# Fitting a minibinder to an Xre-like helix-turn-helix protein

A surface that mixes small nonpolar side chains with long, charged ones sets a binder two tasks: to cover the hydrocarbon, and to leave each polar group either a partner or access to water. This site on an antitoxin Xre-like helix-turn-helix domain-containing protein from Gammaproteobacteria posed both, with alanine, valine and tyrosine lying among lysine, arginine and glutamine.

Target sequence: MKEPNKEKLSKATPTALRVVIKIMESWSCSRSQMSIILAIPRSTLSRYIKTPEKASLSRDQQTRLSYILNIYQLIRLIFNNQVNVDNFMFLKNYNSEFNGRRPVDLLLEGSIENMRVTYRHIENLVYGR

Starting minibinder, 90 residues: MKKEKREKLKELIKKKIEKVEKEIEEKKKKGKSTKHLEISKLLLEVAYYILEDMDDDEEDYPEVPPEGYPYKEKSGLMRLIDFVLDLPVN

Predicted starting complex, target first:
């Protein structure tokens, strides 16, 4: 049977949300941009930031968290310094399939498919040119 | 994953958290940013909670690859665990 991405995030959800928010802040995402990318309404996101232990995320939202974590992992493989780690997602990228777009622009389209595509493009920069 | 491997990984993660906490304290004393160490600590905590909930029989990736894939891929979860275990702490 096809199993949706069965990430074991249920108990870890408050902590996973906290770290994803901090990662996206390190990229300089606005709260509105986080809302779009994570598919968490802006008011709900604000509540979760204040009381993350009460956060309850759908499977779709948990999958989105997982993608952000995996993208961050790849960025840390590419760069040794914090400035490049912080700036990668918002700088225009002429490598791979980015074609002059910012990696974050794909995430801002709001679909899980675009998150998967973004992950794949970054993965190709790491492993397969 | 076998219980023995899971408990070993949890213990390694606890040791790395302790090292990261010491480095955070040292950077605070020097007035340096702890932003990425705080992220590392939270990632280690995520990995710890995931391992705590994991079933002994749960595989690291699907037993049958999706149609059209020539090989097995690690799950995003197992890639995260590998990543946090490789995080620099010095």
């Amino acid at each position: 049977m096809k199993e949706p991405n069965k990430e074991k995030l249920s108990k870890a959800t408050p902590t996973a949300l906290r770290v994803v928010i901090k990662i996206m802040e390190s990229w300089s995402c606005s709260r509105s941009q986080m809302s779009i990318i994570l598919a968490i309404p802006r008011s709900t996101l604000s509540r979760y930031i204040k009381t993350p232990e009460k956060a309850s995320l759908s499977r779709d939202q948990q999958t989105r968290l997982s993608y952000i974590l995996n993208i961050y992992q790849l960025i840390r493989l590419i760069f040794n310094n914090q400035v490049n780690v912080d700036n990668f997602m918002f700088l225009k990228n002429y490598n791979s399939e980015f074609n002059g777009r910012r990696p974050v622009d794909l995430l801002l389209e709001g679909s899980i498919e675009n998150m998967r595509v973004t992950y794949r493009h970054i993965e190709n920069l790491v492993y397969g040119r | 994953m076998k219980k023995e491997k899971r408990e070993k990984l949890k213990e390694l993660i606890k040791k790395k958290i302790e090292k990261v906490e010491k480095e955070i304290e040292e950077k605070k004393k020097k007035g340096k940013s702890t932003k990425h160490l705080e992220i590392s600590k939270l990632l280690l905590e995520v990995a710890y909670y995931i391992l705590e909930d994991m079933d002994d029989d749960e595989e690291d990736y699907p037993e049958v690859p999706p149609e059209g894939y020539p090989y097995k891929e690690k799950s995003g979860l197992m890639r995260l665990i590998d990543f946090v275990l490789d995080l620099p702490v010095n």

Every structure and binding outcome here was computed, and none was measured. Each variant was compared with the baseline, the best design up to that point. Residues belong to the binder unless identified as the target's.

## Helix 2 and the C-terminal region

In the starting model, helix 2 laid Ile39, Leu42, Leu43 and Val46 along the target helix that carries Val19. From helix 3, Phe83 rested against target Gln73 and Arg76.

The Leu42His edit severely compromised predicted affinity. Leucine had packed against target Arg18, Val19 and Lys22, whereas histidine kept only the latter two, and the binder shifted. A rigid, polar ring may have fitted poorly against valine and the hydrocarbon stems of the basic side chains. Leucine was retained.

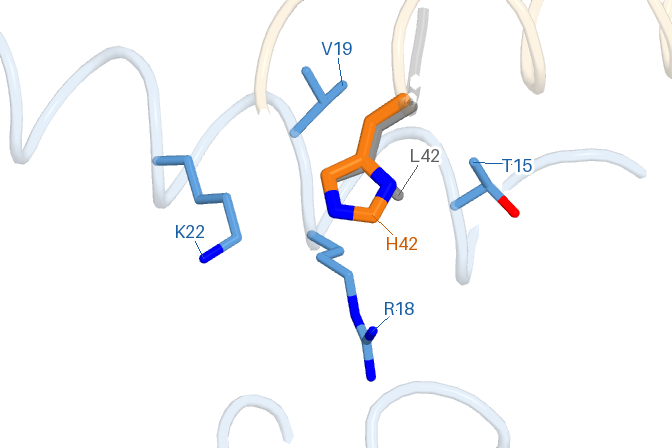
Leu42His beside target Thr15, Arg18, Val19 and Lys22, with the old side chain gray, the new one orange and target residues blue. Throughout, dashed lines are the polar contacts of just the one model drawn; the text goes by what most predictions agree on, which may be fewer bonds.

With Leu87Ile, predicted affinity was neither raised nor lowered, and the baseline stood. This loop leucine had only grazed target Arg76, and its isomer made no lasting contact. Elsewhere, His36 gained packing against target Tyr72, while Leu42 lost target Arg18, so losing that contact need not be costly.

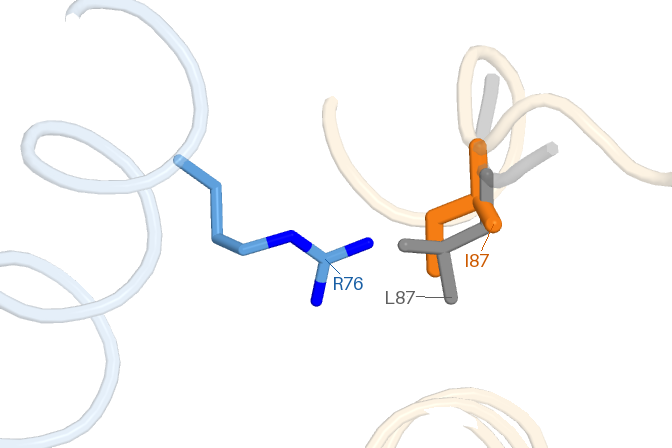
Leu87Ile with target Arg76.

For His36Leu with Arg79Ser, the computed binding outlook was neutral. On helix 2, leucine could not keep histidine's hydrogen bonds to target Tyr72 and Asp86, and instead lay against target Arg76, Asn81, Gln82 and Val85. On helix 3, position 79 exchanged a hydrogen bond to target Tyr119 for one to target Gln73. As the binder moved, Ser33 and Ser40 found hydrogen bonds to target Gln82 and Arg76, respectively, perhaps offsetting the losses. Neither edit was kept.

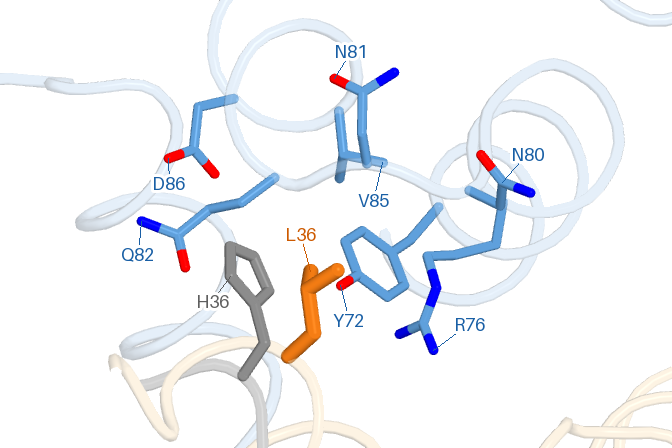
His36Leu among target Tyr72, Arg76, Asn81, Gln82, Val85 and Asp86.

Predicted affinity following Leu77Phe turned out essentially unchanged. This helix 3 leucine had no steady partner, and the larger ring merely brushed target Asn5, probably burying too little surface to matter. The pose shifted, but the edit was not adopted.

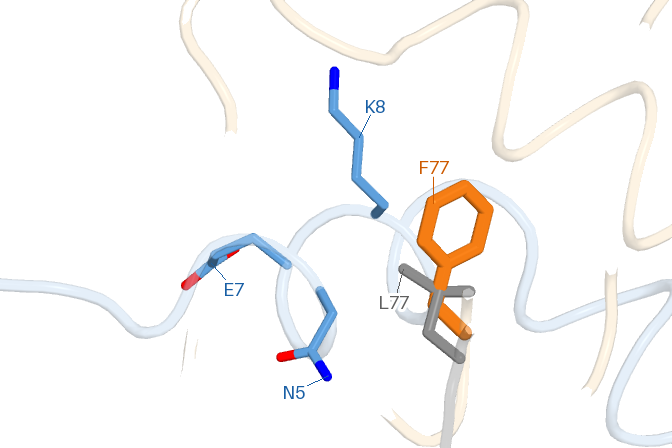
Leu77Phe near target Asn5, Glu7 and Lys8.

The Leu77Pro and Leu80Lys pair seemed to do nothing for predicted binding. Position 77 remained out of contact, while position 80 traded glancing contacts with target Leu69 and Gln73 for one with target Ser66. In the altered pose, Leu43 gained target Leu69 and Phe83 lost target Arg76. Proline usually strains a helix, yet no net penalty appeared. The starting design remained the baseline.

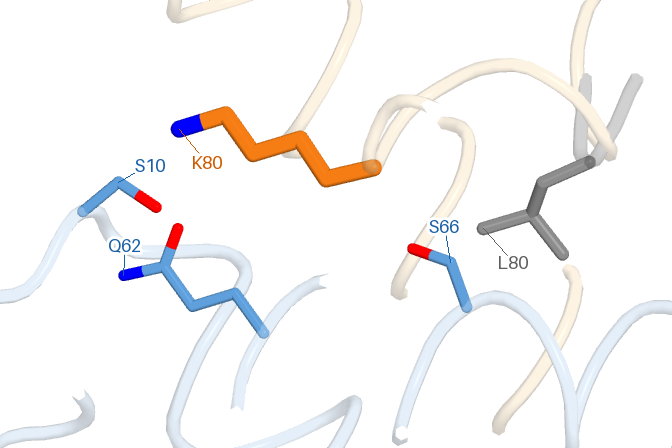
Leu80Lys near target Ser10, Gln62 and Ser66, with the old binder laid onto the new pose.

## The loop between helices 2 and 3

The Glu63Leu edit boosted predicted affinity and entered the baseline. Glutamate had made no stable contact, but leucine packed against target Ala12 and Gln62, and its backbone hydrogen-bonded to target Ser66. The binder repositioned, with the Val64 backbone also bonding to that serine and Glu67 reaching target Tyr119. Leucine sheds water far more readily than a carboxylate does, which plausibly let the loop settle onto the target.

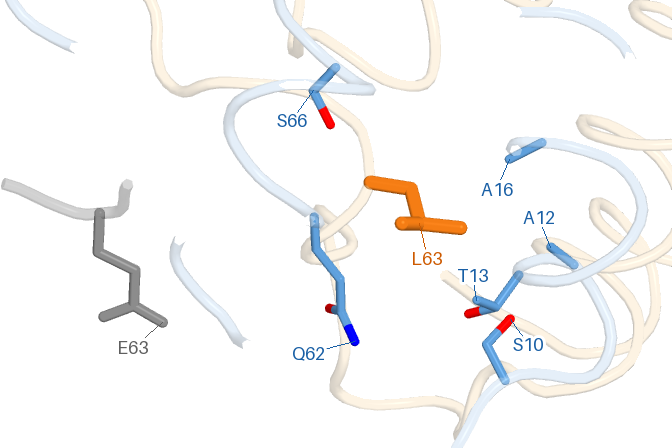
Glu63Leu with target Ala12, Ala16, Gln62 and Ser66, the old binder overlaid on the new pose.

With Pro65Asn, predicted affinity was raised relative to this new baseline. Proline had rested on target Ser66 and Asn70, whereas asparagine only skimmed the serine. The gains lay nearby: Leu63 reached target Ala16, and Pro66 packed against target Ser66 and Tyr67, although the recent Val64 and Glu67 contacts were lost. Removing proline's backbone constraint may have let its neighbours seat better. Asn65 was carried forward alongside Leu63.

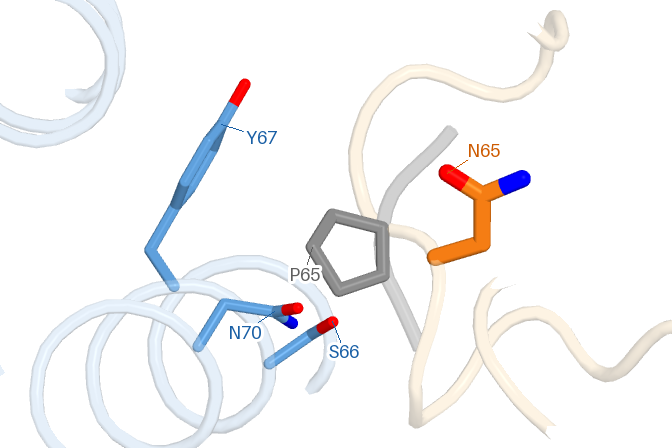
Pro65Asn beside target Ser66, Tyr67 and Asn70.

## The contact faces of the helices

For Leu42Glu, the computed binding outlook was neutral. Glutamate still packed against target Val19 and Lys22 and formed salt bridges with target Arg18 and Lys22, while Glu45 also paired with that arginine. These attractions may only have repaid the cost of partly dehydrating the charges. The baseline was unchanged.

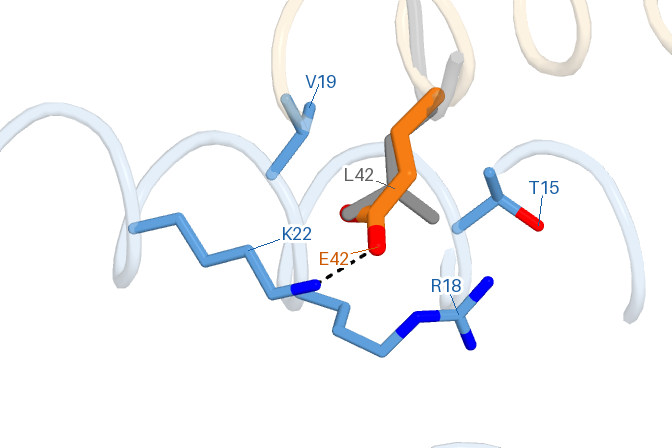
Leu42Glu facing target Thr15, Arg18, Val19 and Lys22.

Predicted affinity following Leu42Trp turned out much the same, and the edit was set aside. Tryptophan covered target Arg18, Val19 and Lys22 just as leucine had. Tolerance of both an acid and a bulky aromatic suggested a roomy, partly exposed position. Neither size nor polarity alone therefore explained the histidine result, which had come on an earlier baseline.

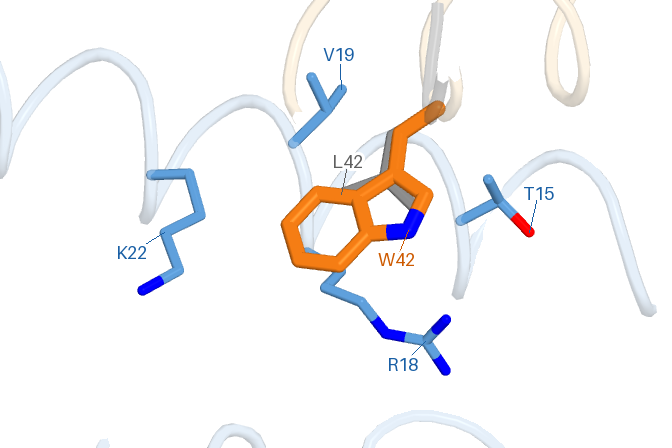
Leu42Trp facing target Thr15, Arg18, Val19 and Lys22.

The Phe83Val edit compromised predicted affinity. The helix 3 ring had spanned target Tyr72, Gln73 and Arg76, while valine met target Gln73 and Leu77. A new salt bridge from Arg79 to target Glu123 and packing of Leu80 against target Gln73 did not make up the difference. A short, branched side chain probably could not replace the ring's broad face, and phenylalanine stayed.

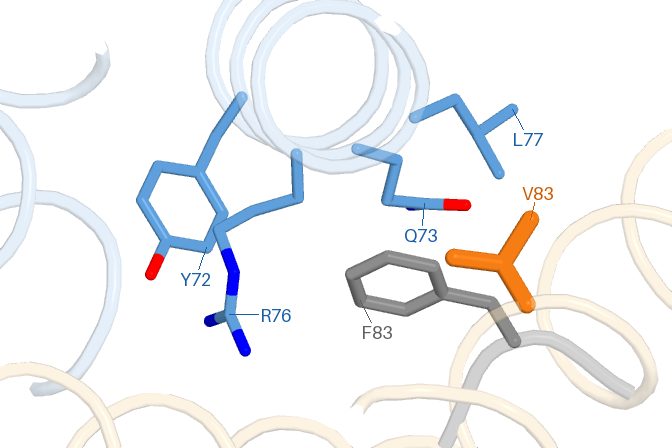
Phe83Val among target Tyr72, Gln73, Arg76 and Leu77.

The Arg79Glu change seemed to do nothing for modelled binding and was not kept. In this baseline, arginine only brushed target Asn70, Gln73 and Tyr119, and glutamate brushed just the glutamine. Tolerance of a full charge reversal suggested that this position contributed little, despite lying only a helical turn from Phe83.

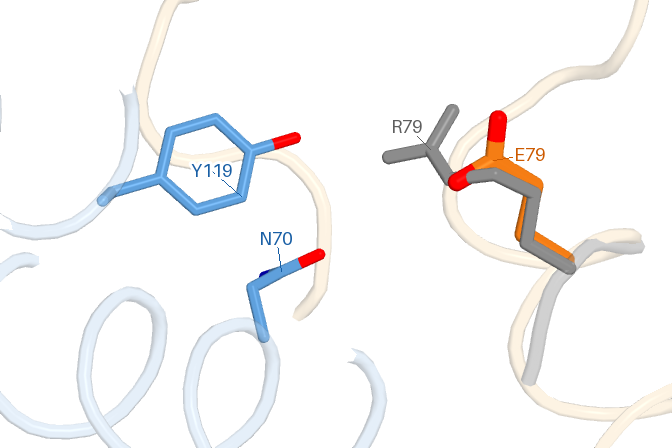
Arg79Glu near target Asn70 and Tyr119.

## Side chains along the loop

With Leu63Ser and Tyr71Arg together, predicted affinity was sharply lowered, and both edits were dropped. Serine lost leucine's packing against target Ala12 and Ala16, along with the backbone bond to target Ser66. Arginine kept neither of tyrosine's hydrogen bonds to target Tyr119 and Glu123. Between them, Pro66 and Glu67 also lost packing, suggesting that the loop had lifted away. This variant could not apportion the loss between its edits.

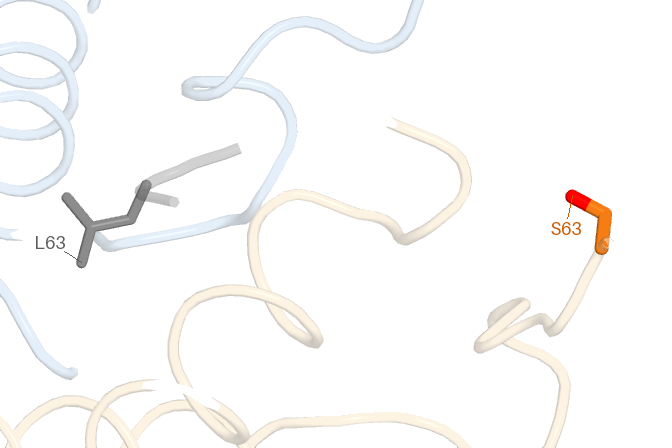
Leu63Ser with the old binder laid onto the new pose and no target residue within drawing range.

For Glu67Asp, the computed binding outlook was neutral. Glutamate had lain against target Tyr67 and formed a salt bridge with target Arg120. Aspartate, one methylene shorter, hydrogen-bonded to the tyrosine instead. The two arrangements appeared to be of similar value, and Glu67 remained.

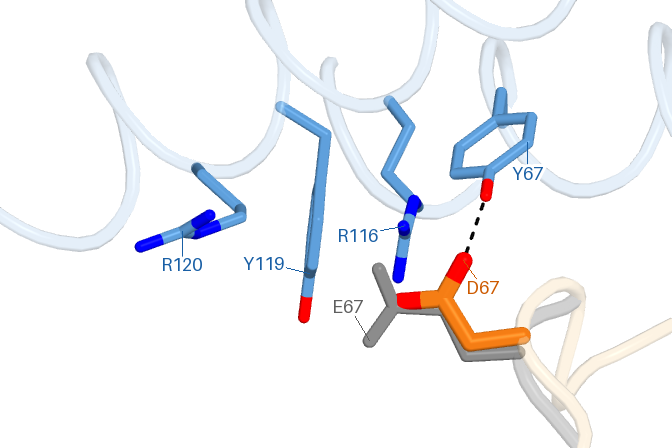
Glu67Asp with target Tyr67, Arg116, Tyr119 and Arg120.

## Helix 2 and the surrounding interface

Predicted affinity following Ser40Glu turned out about the same, leaving the baseline in place. Serine had scarcely reached target Arg76, whereas glutamate formed a salt bridge with it. The backbones of Pro62 and Asn65 gained hydrogen bonds to target Ser66, but His36 lost its hold on target Tyr72. These gains and losses may have cancelled.

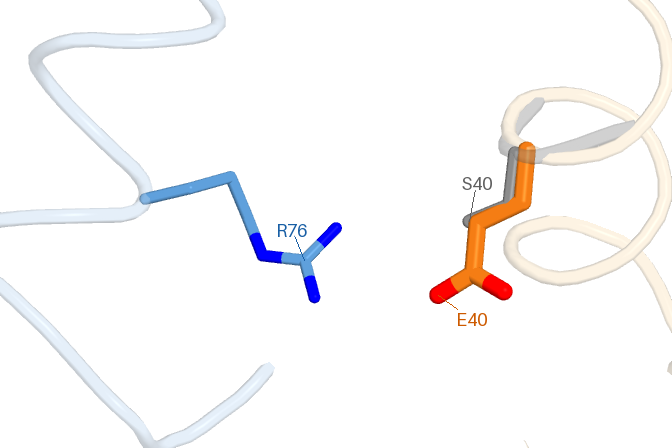
Ser40Glu beside target Arg76.

The Leu42Gln and Leu63Arg edits together greatly compromised predicted affinity and were discarded. Glutamine kept target Val19 and Lys22 but lost target Arg18. Arg63 found no steady partner, the pose changed, and Pro66 and Glu67 again lost their packing. A long, charged side chain would be expected to suit target Ala12 and Ala16 poorly, although glutamine may have shared in the damage.

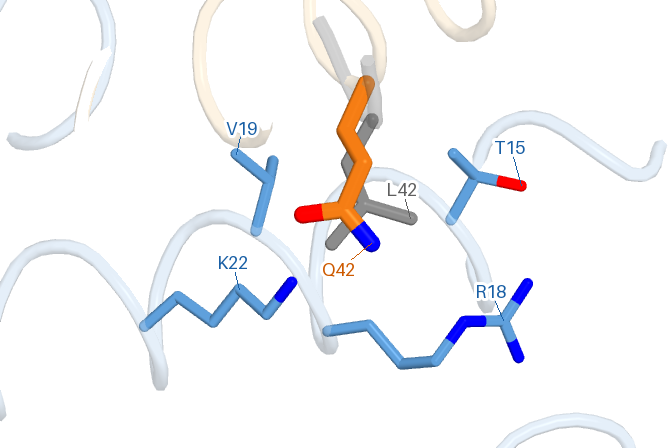
Leu42Gln with target Thr15, Arg18, Val19 and Lys22.

The Asp53Glu and Tyr71Glu pair seemed to make no difference to predicted binding, and neither was retained. On helix 2, position 53 exchanged a hydrogen bond to target Ser10 for faint contacts with target Leu9, Lys11 and Ala12. Position 71 lost target Tyr119 and Glu123, while the Asn65 backbone and Arg79 gained hydrogen bonds to target Ser66 and Asn70, respectively. Tyr71 thus looked replaceable, which pointed to Leu63Ser as the likelier cause of the earlier paired loss, without proving it.

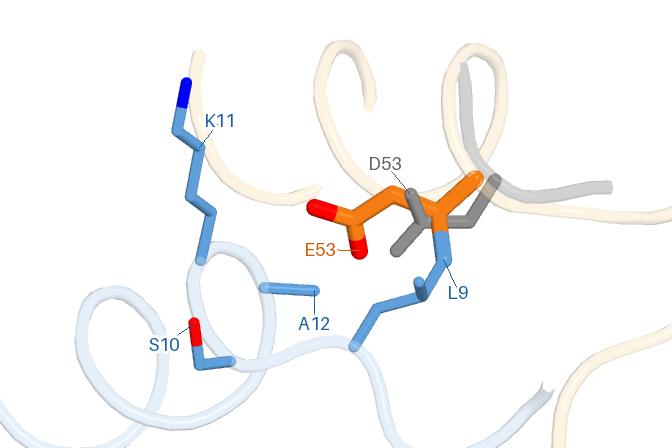
Asp53Glu near target Leu9, Ser10, Lys11 and Ala12.

With Leu42Glu and Leu80Phe together, predicted affinity was raised, and both edits were kept. Glu42 preserved packing against target Arg18, Val19 and Lys22 while adding salt bridges to both basic residues. Glu45 paired with target Arg18, and the Pro62 backbone and Glu67 hydrogen-bonded to target Ser66 and Tyr67, respectively, though His36 lost target Tyr72. Because Leu42Glu alone had been neutral on the same baseline, Phe80 apparently mattered, by itself or in combination. Its contacts did not explain why: like leucine, it only grazed target Gln73.

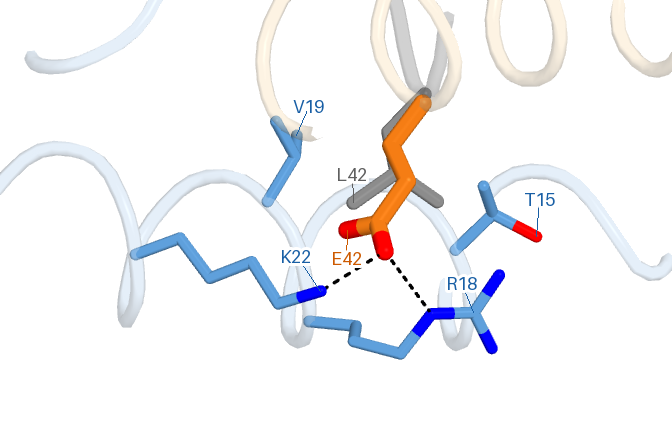
Leu42Glu beside target Thr15, Arg18, Val19 and Lys22.

## The interface as a whole

The best design combined Leu42Glu, Glu63Leu, Pro65Asn and Leu80Phe. Its predicted binding was far better than that of the start, and its interface was modelled with confidence.

Final sequence: MKKEKREKLKELIKKKIEKVEKEIEEKKKKGKSTKHLEISKELLEVAYYILEDMDDDEEDYPLVNPEGYPYKEKSGLMRFIDFVLDLPVN

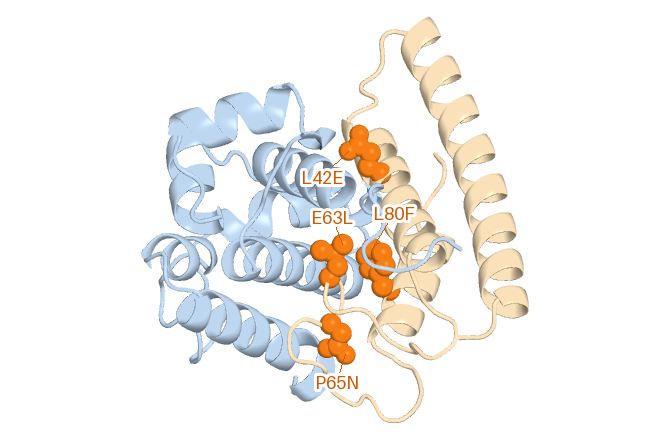
The final complex, with the target pale blue, the binder pale orange and side chains that differ from the start as orange spheres.

The favored design kept a nonpolar stripe on helix 2, with Ile39 and Leu43 against target Val19 and Tyr72, and Val46 and Tyr49 around target Thr15, although none of these positions was varied. Beside that stripe, position 42 accepted leucine, tryptophan or glutamate, the last matching the charge of target Arg18 and Lys22.

Most clearly, the predictions favored a nonpolar leucine at 63 over target Ala12 and Ala16, with the loop backbone bonded to target Ser66, and a broad aromatic ring at 83 against target Tyr72, Gln73 and Arg76. They also preferred asparagine to proline at 65, and phenylalanine at 80 in the company of Glu42. They disfavored histidine at 42 in the starting design, valine at 83, and both paired variants that put a polar or charged residue at 63. Adding a salt bridge at 40 or 42 was not enough by itself to improve predicted binding.